Biochemist: The surface this nanobody covers is a mostly helical patch on its target, a TetR family transcriptional regulator from Flavobacteriaceae.

The target sequence is: MESKEDFVRMQIIEASKTVFKKYGFKKATMNHIAKASDKGRSTLYYYFQNKNEVFEAFVKAEYNRRIEKTFNNISKEFSIEKNLSNYRNIKLDHLITLSNTYTYILTDLKENAIFLYQLLDGIRAEEVSIIEKCIQWAVEKQEIKSISKKDINFLAFSLVTVTDSLEKEIFLYQRFPKDMFDQLEWINQLMIKALQH

The starting binder sequence is: QWQLVESGGGLVQAGGSLRLSCTASGFSFELVNMGWYRQTAGNEREWVAFIKNDDTTEYADSVKGRFTISRDNAKNTVYLQMNSLKPEDTAVYYCAAARVRGSPHSTGELYWGQGTPVTVSS

Predicted complex (target, then binder):
């Protein structure tokens, strides 16, 4: 933690989790957040102009936790199969947990899907970079055949985009396909097998 | 546990050269961007150079053409080759690691080394 201001800011974001869990976005108020964080209104408004800014910071914090878990479970020492499985399992577990924890927010997100995509653009770029490295390691270790850097990038982009589409299925349509983890693992294995020969 | 260990600092005459090294452990080095920063007494840390995990580089205007950042993924090490050193380059130099999203200007998301002092005498 770099500063006292960073510490207080993070306290407000952490406290906002209980507010957004309890009330969703529409019913949540800055007074709810002030009370939950045990901060005066003037202190809260010093860090955040409105509840939209608190909500944006809350969403970024939730998704930052997932990407850090992904980062810590991806390694050059793992096979491409294990790295892709870890990425997918961590992402899907997080999406399912968010859906079960923040049910009132799901309704609010239906009206603001474009906002969510814009908010998370940096996180998606980081996911593509991580998957790109997993594929590069697999080529270097001869787990898969050599492919161009352009094709590696597009493959990584495609894998992230496919899993992002499941966010819509889970959040907007509340669909949890039976055997979803098994089906996605099967797709991973199909892709890896196609690249081995 | 993430660790960054700098080395290579010291005293050098103006016009001279130094090579700083930073060895990383406790994380997958190839997944991060690396940077060098410097700090003089009473000032905030100043960005110096940045190298992304795809080996693209960026430099502060004050060091362009004189400093070169590079990385060796096999050794988990980032380097800063400092040539044509000036007295105003005198500072404590810090190695930093950033996730790919990290900006050289958003220091709150950086993981820092302990620093290595560099003194350039006139």

Numbering runs sequentially along each chain, with no antibody scheme. How do the two fit together?

Structural biologist: The complexes are computed models, and every binding outcome is a prediction drawn from them, with nothing measured. In the binder's CDR1, Leu31 lies among target Phe71, Ile74, Ile130, Lys133 and Trp137, while Glu30 pairs with target Lys76 and Lys133. Binder Trp2 and Val32 also rest on Phe71. In CDR2, Asn53 hydrogen-bonds to target Ser129. In CDR3, Arg99, Val100 and Arg101 gather around target Glu126, with Arg99 also reaching target Glu68.

Biochemist: What does Val100Asn do to the binder's affinity for the target?

Structural biologist: It lowers the predicted affinity. Val100, in CDR3, rests against target Glu126, and with asparagine there the candidate has no reliable modelled position on the target. A polar amide may be a poor substitute for a branched hydrocarbon lying along the glutamate's carbon atoms. The starting sequence remains the best design so far.

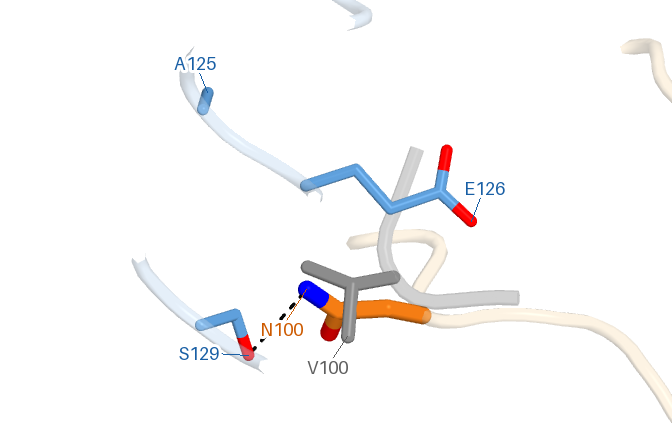
Binder Val100Asn, with the old side chain in gray, the new one in orange, and target Ala125, Glu126 and Ser129 in blue. In every panel, a dashed line is a polar contact in that particular model; the text counts only contacts that most of the models share.

Biochemist: I'm thinking about His105Lys for the binder. Is it worth it?

Structural biologist: Probably, yes. A large gain in binding is predicted. Neither histidine nor lysine at this CDR3 position keeps a lasting contact with the target, so direct contacts don't explain it. Elsewhere, binder Arg99 now leans on target Phe71, which could mean the loop settles differently. This candidate becomes the best design so far, and Lys105 carries forward.

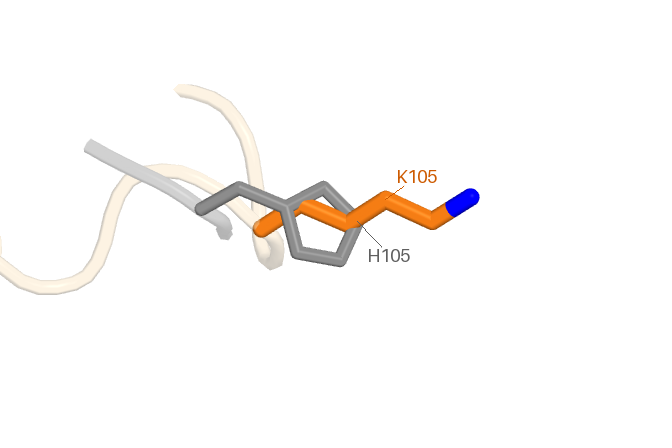
Binder His105Lys, with no target residue near enough to be drawn.

Biochemist: Should I expect Arg99Asn to boost binding?

Structural biologist: No, expect a steep decline. In the best design so far, this CDR3 arginine lies against target Phe71 and Glu126 and forms a salt bridge with the glutamate. The asparagine candidate cannot be placed with confidence. Being short and neutral, asparagine probably supplies neither the reach nor the charge this site favors.

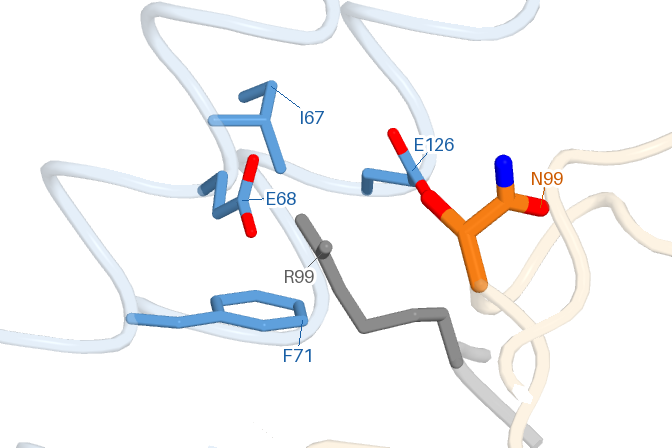
Binder Arg99Asn beside target Ile67, Glu68, Phe71 and Glu126.

Biochemist: If Leu31Trp went into the binder, would the complex be more or less stable?

Structural biologist: Much less stable, by the prediction. Leu31 in CDR1 occupies a largely hydrophobic hollow formed by target Phe71, Ile74, Ile130, Trp137 and Lys133. With tryptophan, no dependable arrangement of the complex emerges. Tryptophan is hydrophobic too, so my inference is that its broad, rigid ring doesn't fit the space.

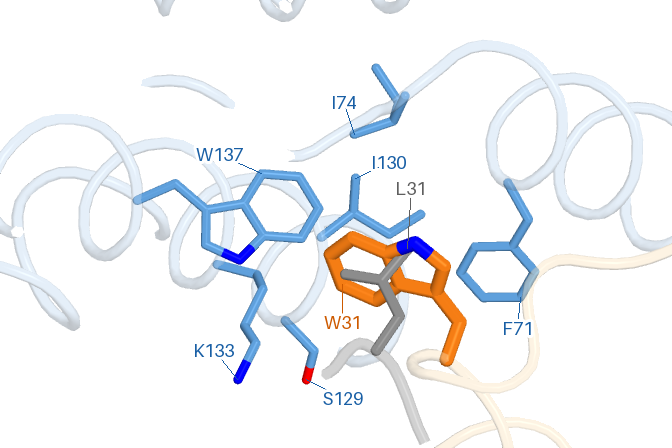
Binder Leu31Trp among target Phe71, Ile74, Ile130, Lys133 and Trp137.

Biochemist: Hypothetically, would Gly108Val make this binder worse at binding the target or better?

Structural biologist: Far worse, as modelled. Gly108 in CDR3 only grazes target Met1, and the valine candidate's placement is uncertain. So faint a contact hardly explains the drop. Glycine allows backbone angles and tight spaces that other residues tolerate poorly, and the loop may depend on that.

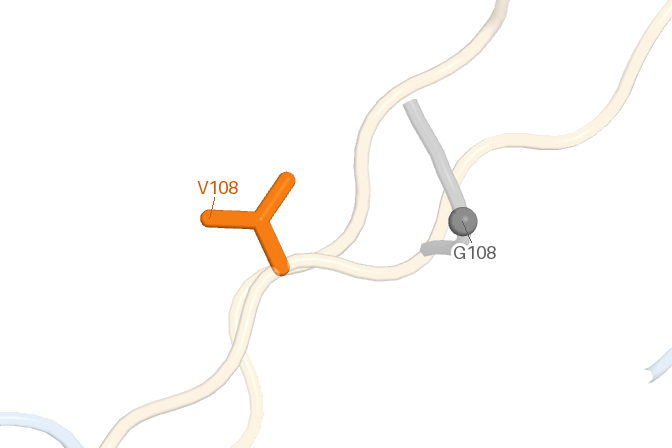
Binder Gly108Val laid onto the earlier design's pose, with no target residue close enough to show.

Biochemist: What does Arg101Met do to affinity?

Structural biologist: It sharply lowers the computed affinity. This CDR3 arginine hydrogen-bonds to target Asn64, runs along Gly122, Ile123 and Glu126, and forms a salt bridge with Glu126. The methionine candidate finds no convincing position. Methionine keeps a long, flexible chain, which suggests that the charged, hydrogen-bonding tip is what matters.

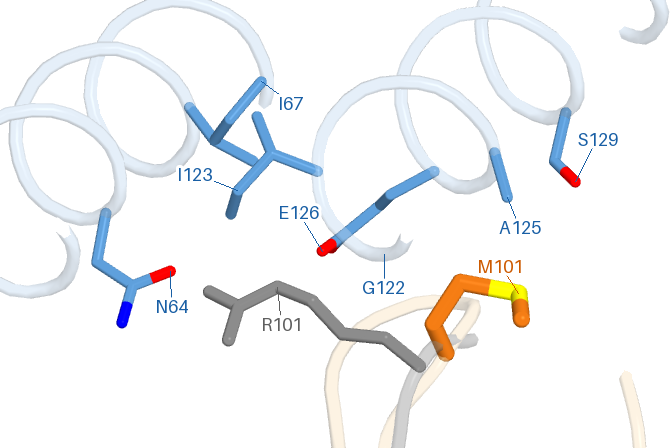
Binder Arg101Met near target Asn64, Gly122, Ile123 and Glu126.

Biochemist: Is Glu30Trp worth making?

Structural biologist: Probably not; binding is predicted to fall a long way. Glu30 in CDR1 forms salt bridges with target Lys76 and Lys133, hydrogen-bonds to Trp137, and nestles against Lys133 and Trp137. Tryptophan leaves the modelled complex poorly defined. It removes a like charge near target Glu140, but any relief seems outweighed by losing the lysine pairing and adding bulk.

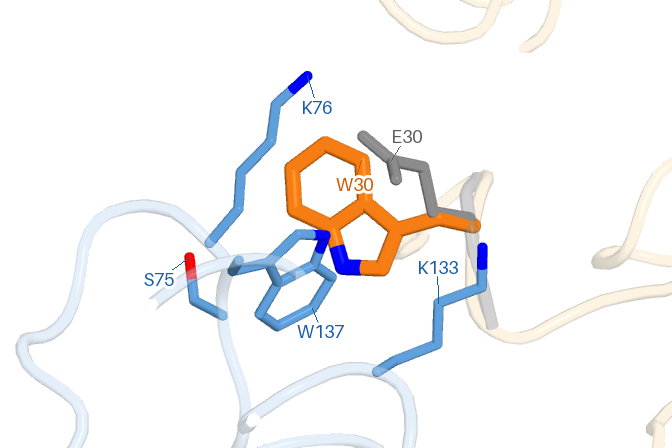
Binder Glu30Trp laid onto the earlier design's pose, with target Ser75, Lys76, Lys133 and Trp137.

Biochemist: Should I expect a boost from Leu31Met?

Structural biologist: No, expect a large decline. Leucine sits in the hollow between target Phe71, Ile130 and Trp137, whereas methionine gives no trustworthy set of contacts. The two are similar in size and both nonpolar, so excess bulk cannot be the whole story at this position. Leucine's branched shape may matter too.

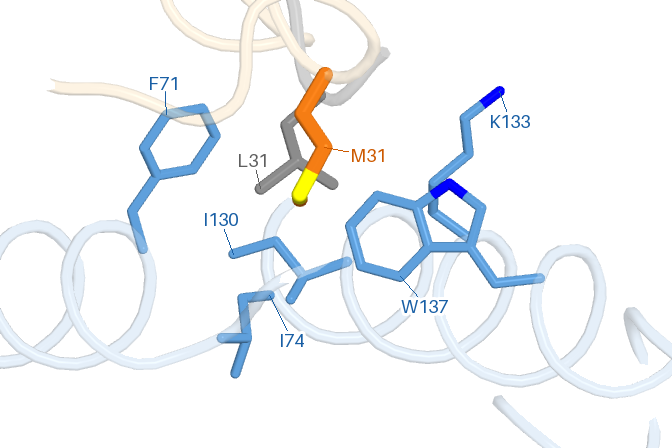
Binder Leu31Met with target Phe71, Ile74, Ile130, Lys133 and Trp137.

Biochemist: With Arg99Lys in the binder, would the complex be more or less stable?

Structural biologist: It is predicted to be far less stable. Lysine could in principle keep the salt bridge to target Glu126, yet this candidate has no well-defined binding position. Positive charge alone appears insufficient. Arginine's flat guanidinium group may be better at lying against target Phe71 while engaging the glutamate.

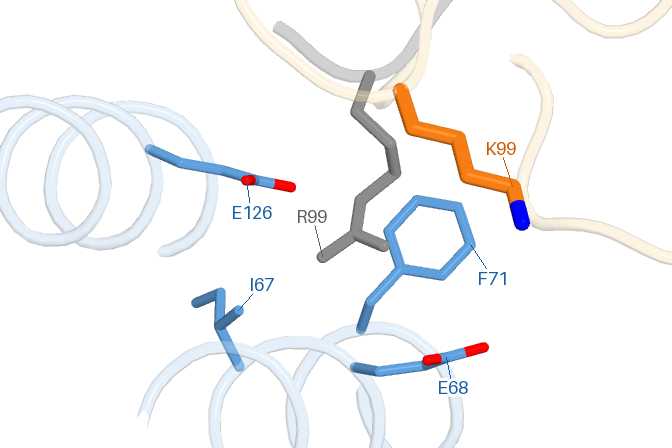
Binder Arg99Lys laid onto the earlier design's pose, beside target Ile67, Glu68, Phe71 and Glu126.

Biochemist: Would Arg99Glu make binding worse or better?

Structural biologist: Much worse, according to the prediction. The arginine's salt-bridge partner is target Glu126, so a glutamate here would bring negative charges together. Repulsion is plausible, though the new contacts can't be read reliably. Since asparagine and lysine also fare badly, losing arginine may be reason enough.

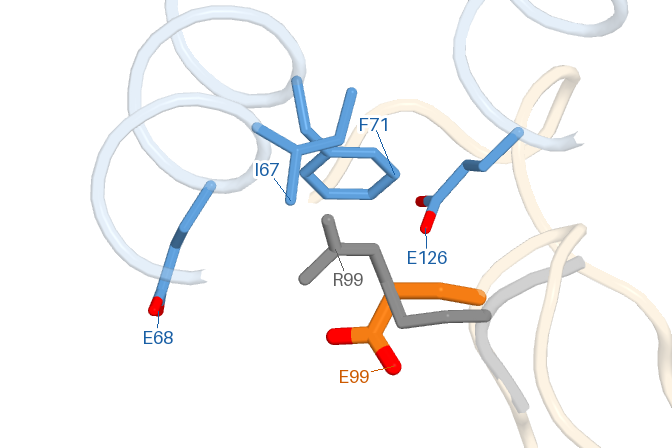
Binder Arg99Glu laid onto the earlier design's pose, with target Ile67, Glu68, Phe71 and Glu126.

Biochemist: What does Leu31Phe do to the binder's affinity?

Structural biologist: It greatly lowers the expected affinity. Leucine's contacts with target Phe71, Ile74, Ile130, Lys133 and Trp137 give way to an unresolved interface. Taken with tryptophan and methionine, this suggests that the hollow selects for shape as well as hydrophobicity. The best design so far still carries only His105Lys.

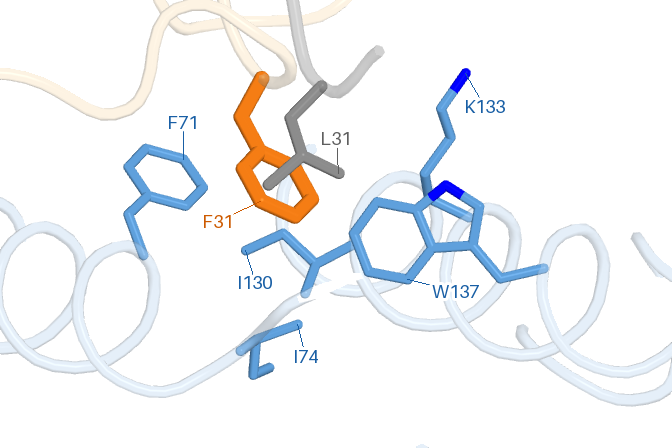
Binder Leu31Phe among target Phe71, Ile74, Ile130, Lys133 and Trp137.

Biochemist: I'm considering Gly102Tyr. Is it worth it?

Structural biologist: Probably, yes. A gain in binding is predicted. Gly102 in CDR3 has no persistent target contact, and tyrosine just brushes target Asn64. Next door, binder Arg101 gains a salt bridge to target Glu68, while binder Leu31 loses its contact with target Ile74. The benefit may be indirect, with tyrosine helping to position the arginine. The best design so far is now Gly102Tyr + His105Lys.

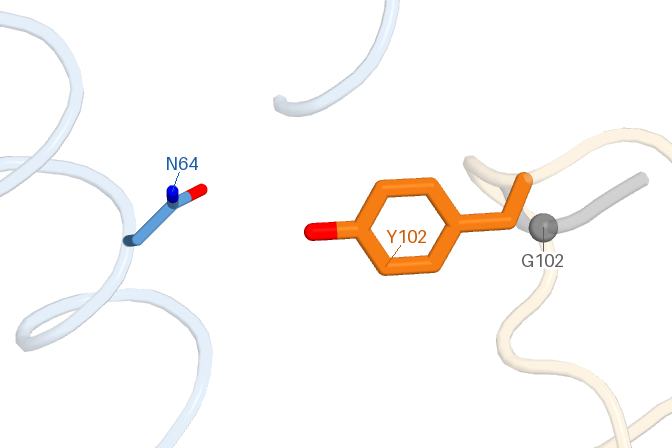
Binder Gly102Tyr beside target Asn64.

Biochemist: Should I expect Arg101Ser to improve on that?

Structural biologist: No, expect binding to drop substantially. Serine hydrogen-bonds to target Glu126, but gives up the salt bridges to Glu68 and Glu126, the hydrogen bond to Asn64, and the packing along Gly122, Ile123 and Glu126. Binder Leu31 regains target Ile74 and binder Arg99 picks up target Ile67, apparently without compensating. As with methionine, the site seems to need a long side chain with a charged end.

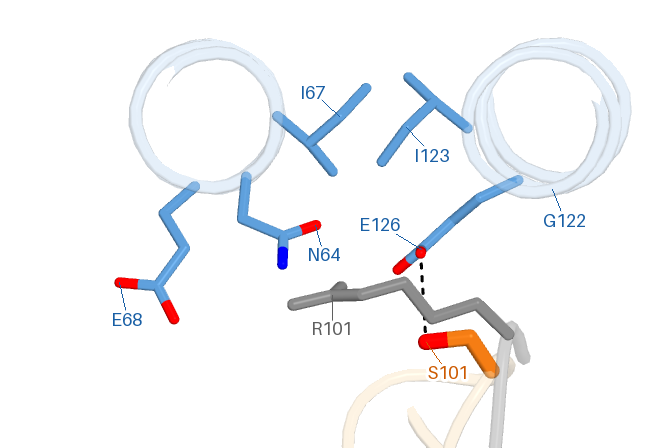
Binder Arg101Ser with target Asn64, Ile67, Glu68, Gly122, Ile123 and Glu126.

Biochemist: If Gly108Leu went in, would the complex be more or less stable?

Structural biologist: Much less stable in the model. Where glycine skims target Met1, leucine rests against target Asp6. Meanwhile binder Val100 loses its contact with target Ser129, and binder Arg101 loses its salt bridge to target Glu68. Together with the valine result, this suggests that a bulky side chain here disturbs CDR3, even when it makes a contact of its own.

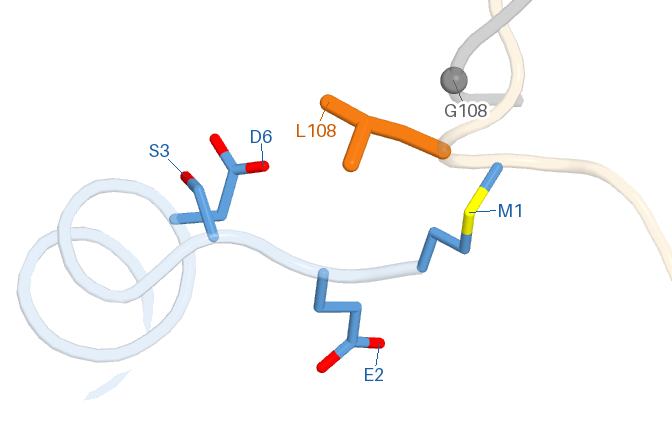
Binder Gly108Leu near target Met1, Glu2, Ser3 and Asp6.

Biochemist: Hypothetically, would Asn53Gln make this a worse binder or a better one?

Structural biologist: Worse, by the prediction. In CDR2, glutamine keeps asparagine's hydrogen bond to target Ser129 and its packing against Lys133, but the backbone hydrogen bond with Lys133 disappears. Binder Val100 also parts from target Ser129, and binder Arg101 from target Glu68, although binder Arg99 gains a hydrogen bond to the backbone of target Ile67. The extra methylene may nudge the interface out of register.

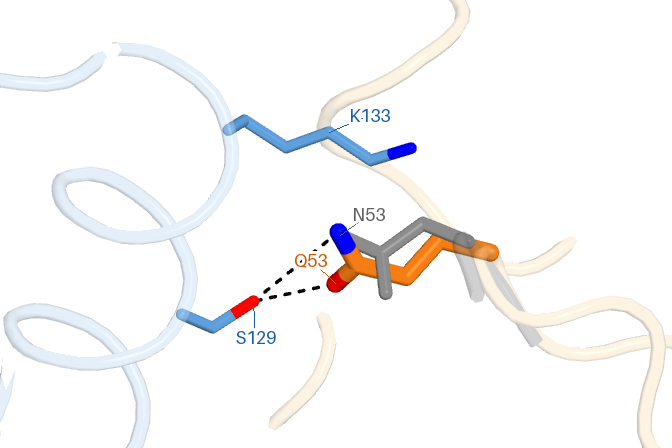
Binder Asn53Gln beside target Ser129 and Lys133.

Biochemist: What does Val32Gln do to affinity for the target?

Structural biologist: It lowers the predicted affinity. Both residues at this CDR1 position touch target Phe71, but with glutamine, binder Glu30 no longer lies against target Lys133. A compact nonpolar side chain probably suits the aromatic ring better than a longer, polar one.

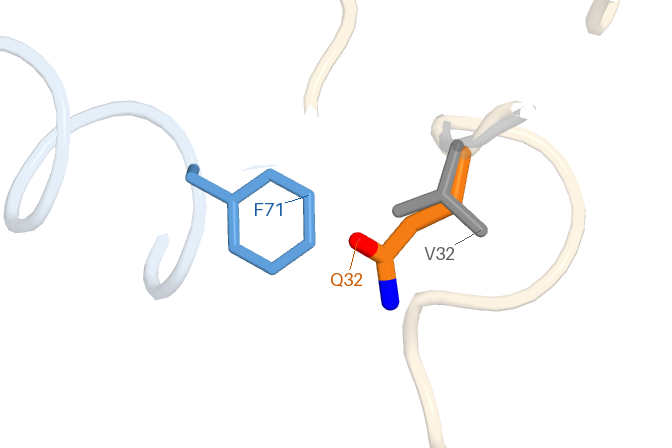
Binder Val32Gln next to target Phe71.

Biochemist: How about Arg99Met? Is that worthwhile?

Structural biologist: Probably not; a large fall in binding is predicted. In the best design so far, Arg99 forms salt bridges with target Glu68 and Glu126 and rests on Phe71 and Glu126. The methionine candidate yields no credible placement. Methionine might cover the ring, but it cannot pair with the acids, and the replacements here together suggest that arginine's charge and shape both count.

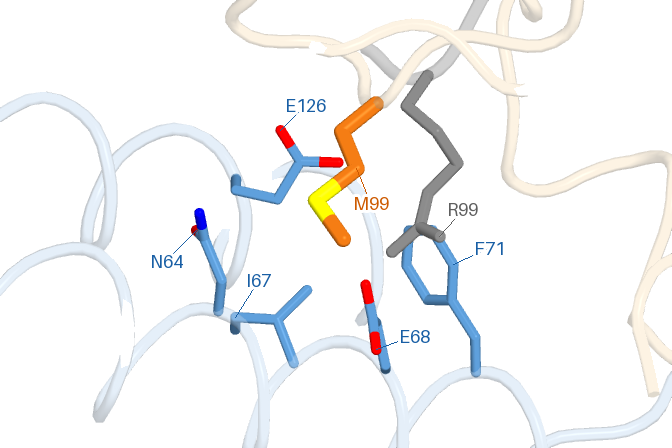
Binder Arg99Met with target Asn64, Ile67, Glu68, Phe71 and Glu126.

Biochemist: Which design ranks highest overall?

Structural biologist: The one carrying Gly102Tyr + His105Lys and no other replacement. It is predicted to bind far better than the start, and its interface is modelled with confidence.

Its sequence is: QWQLVESGGGLVQAGGSLRLSCTASGFSFELVNMGWYRQTAGNEREWVAFIKNDDTTEYADSVKGRFTISRDNAKNTVYLQMNSLKPEDTAVYYCAAARVRYSPKSTGELYWGQGTPVTVSS

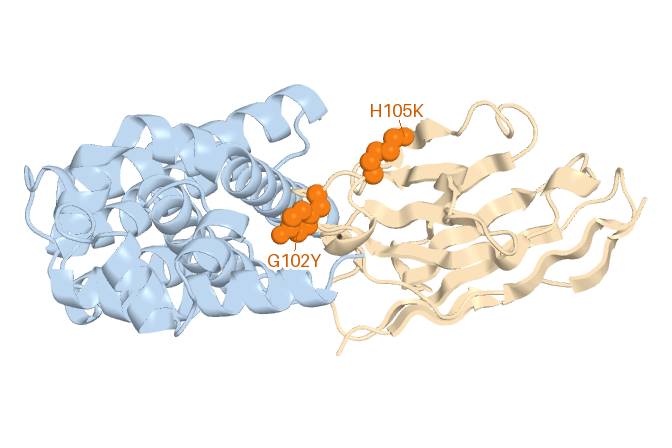
The whole final complex, with the target in pale blue, the binder in pale orange, and the Gly102Tyr + His105Lys side chains as orange spheres.

Biochemist: So what does this target want from a binder?

Structural biologist: The predictions favor a closely fitted hydrophobic center with matched charges on either side. At the center, they favor leucine at binder position 31, among target Phe71, Ile130 and Trp137, and a small nonpolar residue at 32. Binder Trp2 and Phe27 also cover Phe71, though no candidate tests them. On one side, glutamate at binder position 30 meets target Lys76 and Lys133. On the other, arginines at binder positions 99 and 101 meet target Glu68 and Glu126, with valine between them at 100. Asparagine at binder position 53 offers a short amide to target Ser129.

They also favor tyrosine at 102 and lysine at 105 in CDR3, which make little or no target contact and may act through the loop. They weigh against aromatic residues or methionine at binder position 31, tryptophan at 30, polar amides at 32 or 100, a longer amide at 53, and bulk in place of Gly108. Both arginines are best left alone, since at position 99 even lysine is predicted to cost a great deal of binding.